Shaping a nanobody against IbaG

A lone tryptophan sits in the last helix of IbaG/YrbA, an acid stress-induced BolA-like protein from Gammaproteobacteria. Together with nearby strands and several acidic side chains, it forms the site our nanobody faces.

Here is the target: MSADEVKALLEQALPDTTFEVEGGGAKFSVRAIGDIFAGKRPVQRQQTIYGVLNDKIASGEIHAVTMALFTPDEWSAQEN

And here is the starting nanobody: EVQLVESGGGLVQAGGSLGLSCSASGLILSLGLNGWYRQAPGKQREFVARIVGVSSTKYADTVKGRFTISRDNAKNTVYLQMNSLKPEDTAVYYCSSLTLSRRRYWGQGTLVTVSS

Predicted structure:
Amino acid sequence: MSADEVKALLEQALPDTTFEVEGGGAKFSVRAIGDIFAGKRPVQRQQTIYGVLNDKIASGEIHAVTMALFTPDEWSAQEN
Amino acid sequence: EVQLVESGGGLVQAGGSLGLSCSASGLILSLGLNGWYRQAPGKQREFVARIVGVSSTKYADTVKGRFTISRDNAKNTVYLQMNSLKPEDTAVYYCSSLTLSRRRYWGQGTLVTVSS
Repeated sequence: MSADEVKALLEQALPDTTFEVEGGGAKFSVRAIGDIFAGKRPVQRQQTIYGVLNDKIASGEIHAVTMALFTPDEWSAQEN
Repeated sequence: EVQLVESGGGLVQAGGSLGLSCSASGLILSLGLNGWYRQAPGKQREFVARIVGVSSTKYADTVKGRFTISRDNAKNTVYLQMNSLKPEDTAVYYCSSLTLSRRRYWGQGTLVTVSS
């Protein structure tokens, strides 16, 4: 799969979250900013992303995903 | 070159409405966190509103229920609709975009004056 295809899957499922996806083949890096992560611990945030990509992981089209997942408040606080 | 250009500022009577827009070039607004800030004379710049994704919004308490942020991705433009304006809303309003690369961009501002 391409990074653009992974990004499109994520955006379709989570339209209120902004994504940047890098990588290719079967290994990808995902950065996301969304209010959906508020009140969630890191593992819960990861499960949100895995839930979207589950079919592609099961098929072997995605083998590894590195994640950096933030709320908008967390993201804004780092440079305000 | 990245540019954010605000427009729509002006003089309006208290209780009136005004719509601001911010057009972006050199940068895709939907790929980041977009916001409005304002600075009144003699005061620090303060947060007004922000949007992320399709419709995930947040507002300062002082503008909740009166102001609405939105974005048109096809026009690469973010908006601030301001209703029930008060003299306390008088400020220079700045558009901002915070990218996923942690770069923050600012427009040059548009002046809003609310007369009593």

All structures and binding outcomes here are computed, not measured. Numbering runs sequentially along each chain, with no antibody scheme. Mutations are always in the binder, the residues they touch are the target's, and the baseline is the best design so far.

1. We begin with glycine in place of Arg50, a CDR2 residue that forms a salt bridge with the target's Asp35 and rests on Pro72. Following this mutation, the nanobody is predicted to bind far more weakly. No reliable pose emerges, but glycine has no side chain to supply either contact.

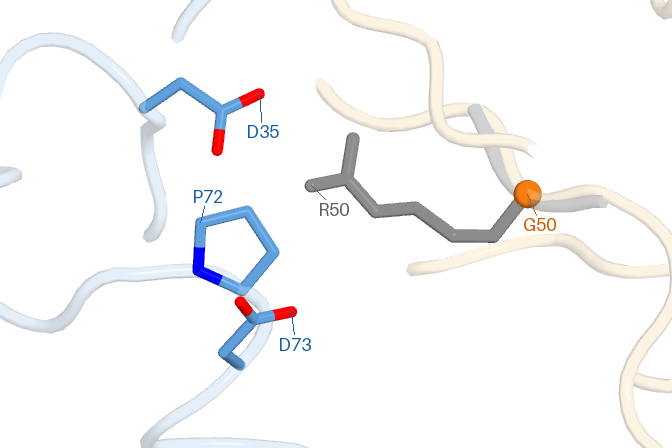
Glycine (orange) in place of Arg50 (gray), laid onto the baseline pose, with the target's Asp35, Pro72 and Asp73 in blue. Here and below, any dashes link polar atoms that lie close in one sampled model; some don't hold up in repeat predictions, and the text doesn't count them.

2. Next comes tryptophan in place of Arg50, again opposite Asp35 and Pro72. As a result, predicted affinity falls sharply. The binding geometry is uncertain, though it seems that bulk cannot stand in for a charged partner to the aspartate.

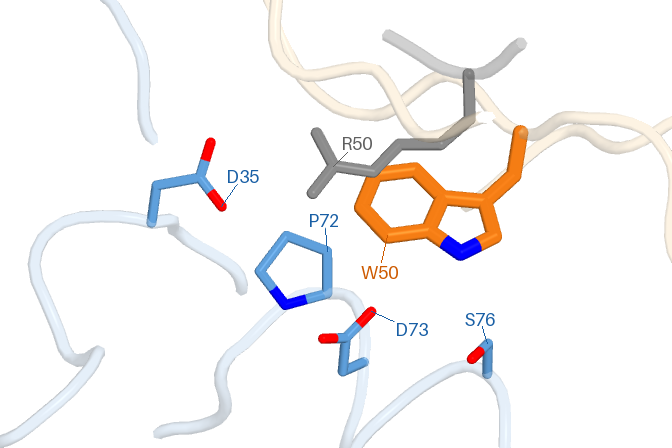
Tryptophan in place of Arg50, with the target's Asp35, Pro72 and Asp73.

3. Now take asparagine in place of Gly53, whose CDR2 backbone hydrogen-bonds to the target's Thr18. Relative to the baseline, this makes a far poorer predicted binder. There is no dependable structure to inspect; the loop may need glycine's small size or backbone freedom.

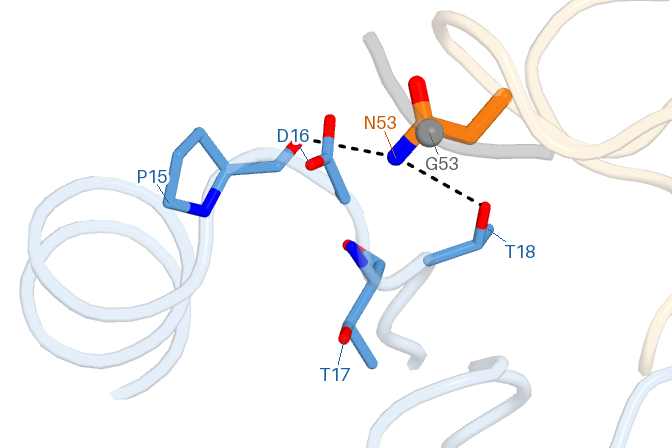
Asparagine in place of Gly53, with the target's Pro15 through Thr18.

4. In CDR3, we try threonine in place of Leu100, which lies against the target's Thr18, Phe19, Glu20 and Ile33 and makes a backbone hydrogen bond to Arg31. With threonine introduced, the computed verdict is impaired binding. The pose is unresolved, but a short, polar side chain probably covers these strands poorly.

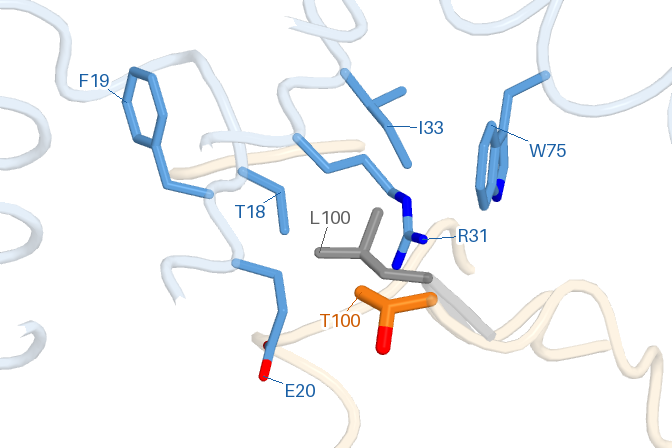
Threonine in place of Leu100, with the target's Thr18, Phe19, Glu20, Arg31 and Ile33.

5. This round puts lysine in place of Arg50, the partner of Asp35 and Pro72. Of the two designs, the baseline is by far the better predicted binder. The variant cannot be placed with confidence. Lysine keeps the charge, so arginine's reach and its flat, hydrogen-bonding guanidinium group probably matter too.

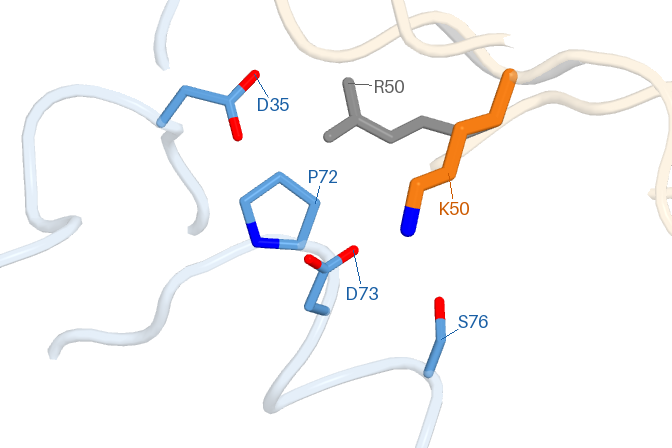
Lysine in place of Arg50, laid onto the baseline pose, with the target's Asp35, Pro72 and Asp73.

6. Consider methionine in place of Leu100, on the target patch around Phe19 and Ile33. Following this mutation, the nanobody is predicted to bind more strongly, and the variant becomes our baseline. Methionine lies against Phe19, Glu20, Ile33 and now Arg31, keeping the backbone bond but leaving Thr18. Its flexible, unbranched chain may fit the strands better. Elsewhere, the binder's Arg102 gains a backbone hydrogen bond with Asn80, while its Val54 loses one to Asp16.

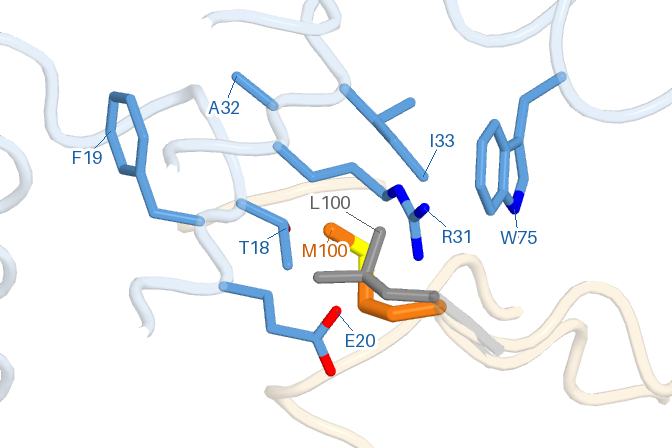
Methionine in place of Leu100, with the target's Phe19, Glu20, Arg31 and Ile33.

7. Back in CDR2, we have histidine in place of Val52, which nestles against the target's Ile33 and Pro72. As a result, modelled affinity decreases. No trustworthy pose shows why, but a polar ring may sit badly between these nonpolar neighbours.

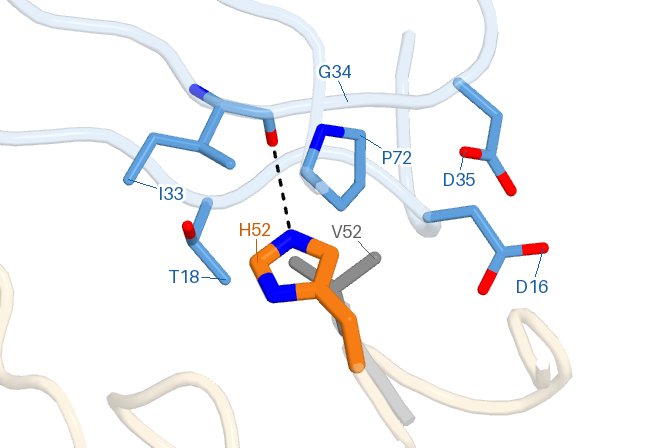
Histidine in place of Val52, with the target's Thr18, Ile33 and Pro72.

8. Three mutations come together: glutamate in place of Ser55, glycine in place of Arg102 and glutamine in place of Arg104. Ser55 hydrogen-bonds to Asp16, Arg102 touches Trp75 and Gln78 through Asn80, and Arg104 forms a salt bridge with Glu79. Relative to the baseline, the trio makes a much poorer predicted binder. Its placement is uncertain. Adding an acid and removing two positive charges plausibly suits this acidic site badly, though we cannot blame any one change.

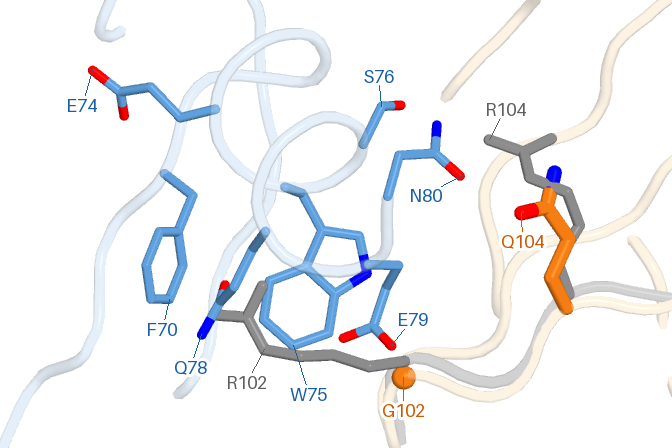
Glycine in place of Arg102 and glutamine in place of Arg104, with the target's Trp75, Gln78, Glu79 and Asn80.

9. Within CDR3, we put glycine in place of Leu98, isoleucine in place of Met100 and asparagine in place of Arg103. Leu98 leans on Trp75, Ser76 and Glu79, Met100 covers the strands, and Arg103 has no lasting partner. With these introduced, the predicted verdict is impairment. Gly98 only grazes Trp75, Ile100 touches Glu20 and Arg31 through Ile33, and Asn103 stays unengaged. The binder's Thr99 trades its hydrogen bond to Trp75 for one to Glu20, and CDR2 contacts shift too. Lost packing on the helix is one likely contributor.

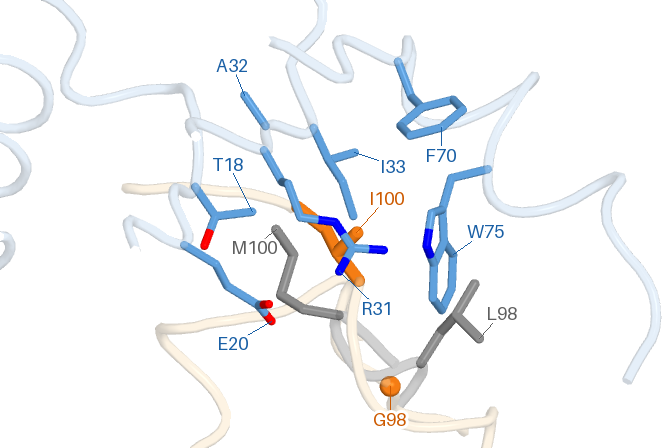
Isoleucine in place of Met100 and glycine in place of Leu98, with the target's Glu20, Arg31, Ile33 and Trp75.

10. This round combines glutamine in place of Gly53, isoleucine in place of Met100 and glutamine in place of Arg102. The old residues meet Thr18, the strand patch and the target's C-terminal end, respectively. Between baseline and variant, the predicted binding strongly favors the baseline. No clear pose results, and the causes are entangled, although replacing Gly53 alone is already costly in round 3.

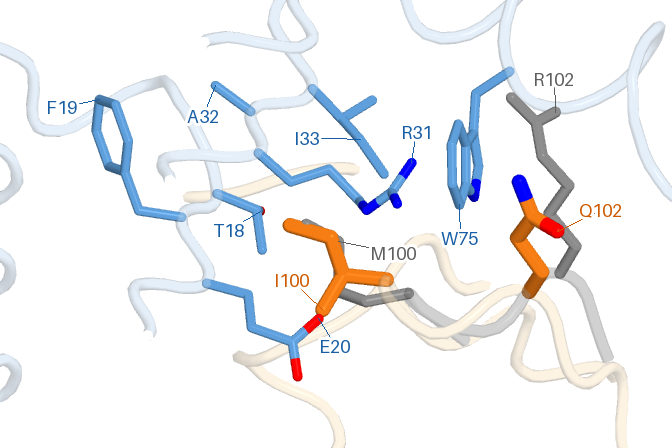
Isoleucine in place of Met100 and glutamine in place of Arg102, with the target's Glu20, Arg31, Ile33 and Trp75.

11. Now we have asparagine in place of Leu31, isoleucine in place of Val52 and alanine in place of Val54. In CDR1, Leu31 brushes Lys7 and Thr18; Val52 meets Ile33 and Pro72, and Val54 holds Pro15 through packing and a backbone hydrogen bond. Following these mutations, predicted binding is stronger, and all three carry forward. Ile52 additionally reaches Thr18, while Asn31 and Ala54 keep their predecessors' contacts. Isoleucine's extra carbon may fill a gap, but this round cannot assign the credit.

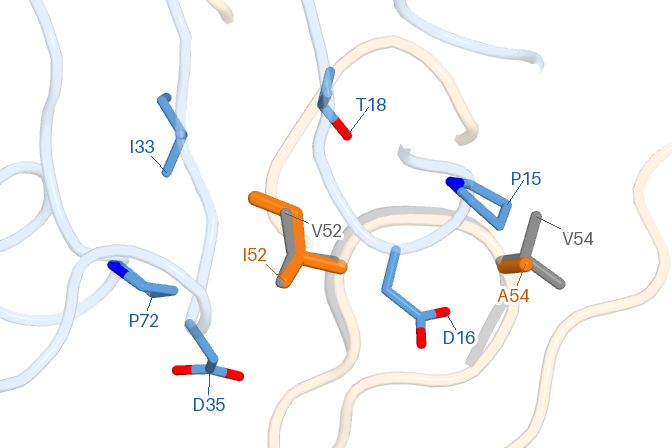
Isoleucine in place of Val52 and alanine in place of Val54, with the target's Pro15, Thr18, Ile33 and Pro72.

12. Next is valine in place of Ser101, a CDR3 residue with no consistent target contact. Predicted affinity roughly holds, and the baseline stays. Valine merely skims Trp75, probably too lightly to matter.

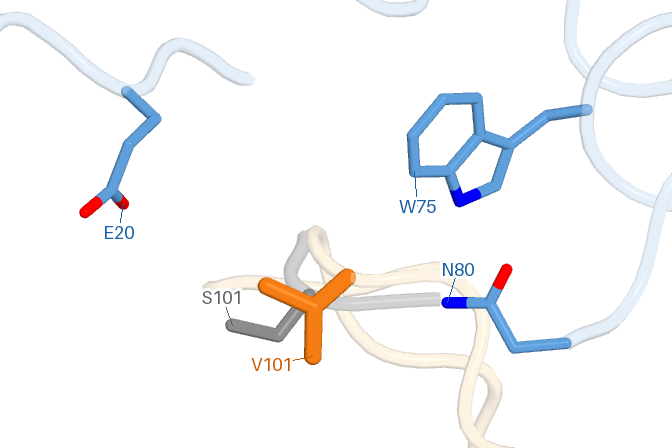
Valine in place of Ser101, with the target's Glu20, Trp75 and Asn80.

13. We try threonine in place of Met100, which now covers the target's Thr18, Phe19, Glu20, Arg31 and Ile33. Relative to the baseline, this gives a poorer predicted binder. Threonine hydrogen-bonds to Glu20 and keeps the backbone bond to Arg31, but its packing shrinks to Glu20 alone. One new polar bond apparently cannot repay that lost coverage.

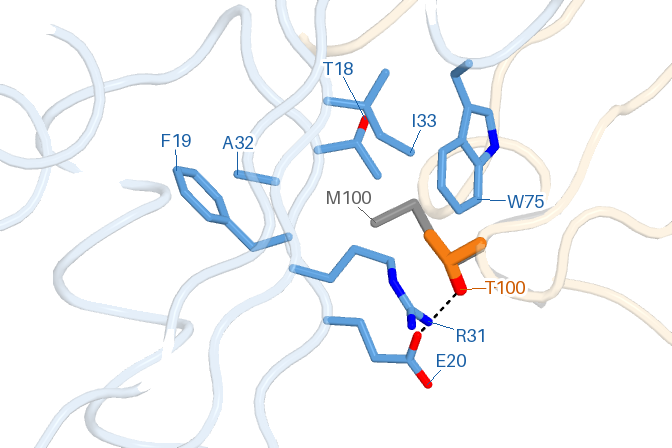
Threonine in place of Met100, with the target's Thr18, Phe19, Glu20, Arg31 and Ile33.

14. Take tryptophan in place of Leu33, arginine in place of Lys58 and arginine in place of Leu98. The binder's Leu33 rests on Pro72, Lys58 pairs with Asp73, and Leu98 lies along Trp75, Ser76 and Glu79. With all three introduced, the computed verdict is severely impaired binding. The complex has no convincing pose; larger side chains may crowd the target's helix, but their effects cannot be separated.

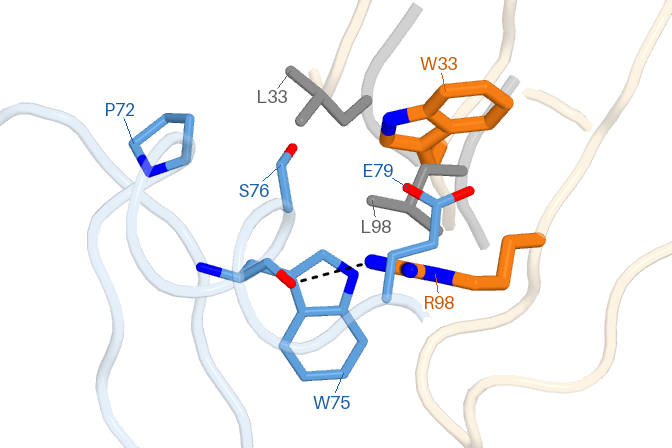
Arginine in place of Leu98 and tryptophan in place of Leu33, with the target's Pro72, Trp75, Ser76 and Glu79.

15. Here we put valine in place of Gly53, asparagine in place of Ala54 and serine in place of Arg102. Gly53 and Ala54 make backbone bonds to Thr18 and Pro15, respectively; Arg102 touches Trp75, Gln78 and Asn80 and lies near the target's Arg31. Of the two designs, the baseline is expected to bind far better. The variant's contacts are unknown, but losing Gly53 is again a suspect.

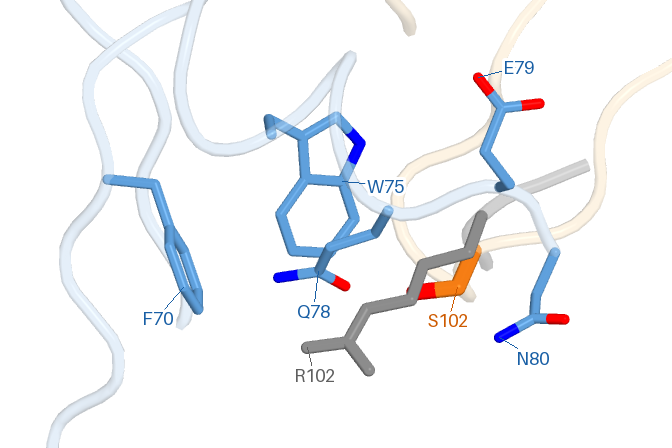
Serine in place of Arg102, with the target's Trp75, Gln78 and Asn80.

16. In CDR1, we try glutamine in place of Asn31, which lightly touches the target's Lys7 and Thr18. Following this mutation, the nanobody is predicted to bind about as strongly as before, so asparagine stays. Glutamine makes the same glancing contacts, suggesting that extra length adds little here.

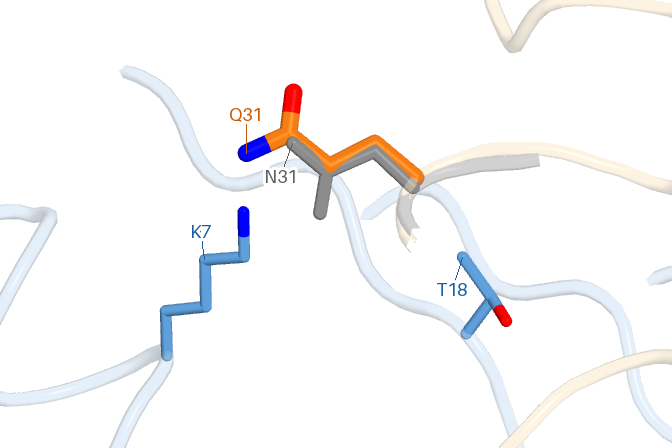
Glutamine in place of Asn31, with the target's Lys7 and Thr18.

17. Now comes alanine in place of Arg102, which rests on Trp75, hydrogen-bonds to Gln78 and Asn80, and sits near the target's Arg31. As a result, predicted affinity increases greatly, and this becomes the baseline. Alanine fits against Trp75 and Gln78 and keeps the backbone bond with Asn80, while the binder's Asn31 gains a hydrogen bond to Lys7. Relief of repulsion between the two arginines is a likely reason. Glycine, glutamine and serine also remove that charge, but their companion mutations may mask any benefit.

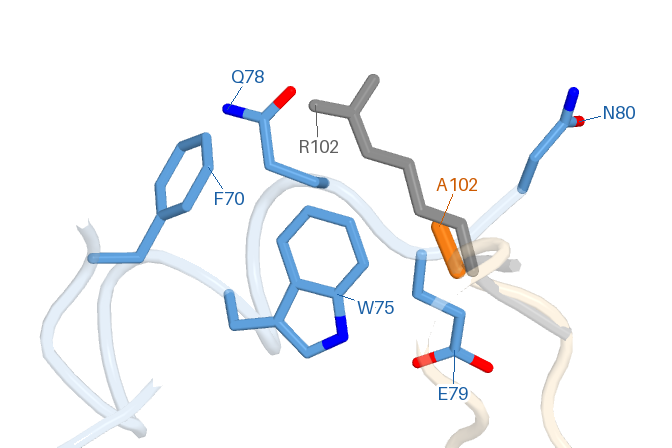
Alanine in place of Arg102, with the target's Trp75, Gln78 and Asn80.

18. Nearby, we put alanine in place of Arg104, which lies against the target's Glu79 and forms a salt bridge with it. Relative to the baseline, this makes a poorer predicted binder. Alanine still touches Glu79, so the missing charge pair probably explains the loss.

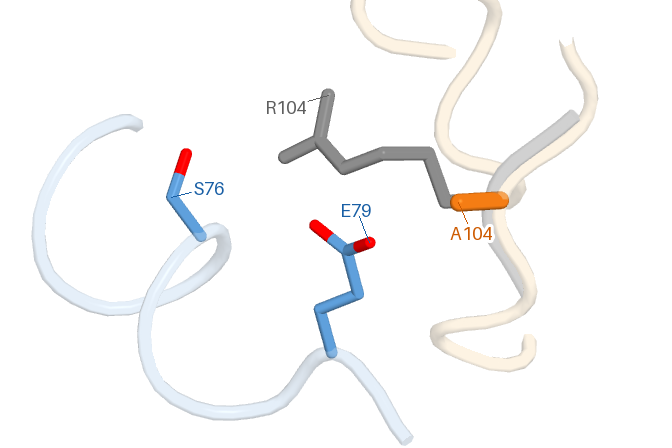
Alanine in place of Arg104, with the target's Ser76 and Glu79.

The best design overall comes from round 17. It carries Asn31, Ile52, Ala54, Met100 and Ala102, has a confidently modelled interface, and is predicted to bind far better than the start.

Its sequence is: EVQLVESGGGLVQAGGSLGLSCSASGLILSNGLNGWYRQAPGKQREFVARIIGASSTKYADTVKGRFTISRDNAKNTVYLQMNSLKPEDTAVYYCSSLTMSARRYWGQGTLVTVSS

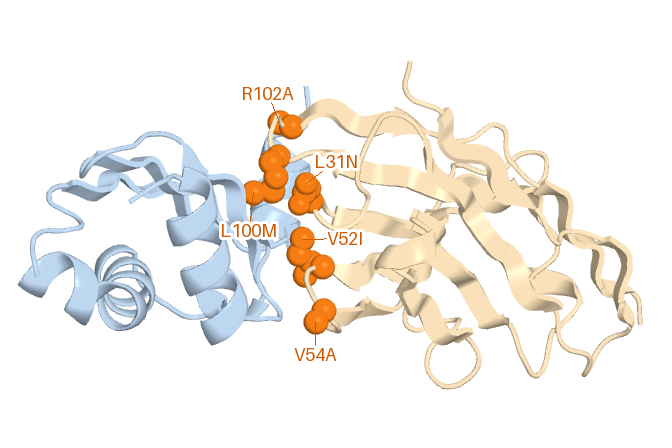
The final complex, with the target pale blue, the binder pale orange and the side chains that differ from the start as orange spheres.

So what does this target want? The predictions favor positive charges with acidic partners: the binder's Arg50 with Asp35, where even lysine falls far short, and Arg104 with Glu79. Its Lys58 pairs with Asp73, though that position is never tested alone. At binder position 102, near the target's Arg31, they favor a small, neutral alanine.

They also favor nonpolar side chains of moderate size: methionine at 100 across the strands and, on less direct evidence, isoleucine at 52 and leucines at 33 and 98 against the helix bearing Trp75. Glycine is preferred at 53, in a CDR2 stretch that hydrogen-bonds to the target's Pro15, Asp16 and Thr18. The binder's edge positions 31 and 101 tolerate the swaps tried.

What the predictions discourage is replacing Arg50 or Gly53, removing the charge at 104, putting histidine at 52 or threonine at 100, and leaving a binder arginine beside the target's own.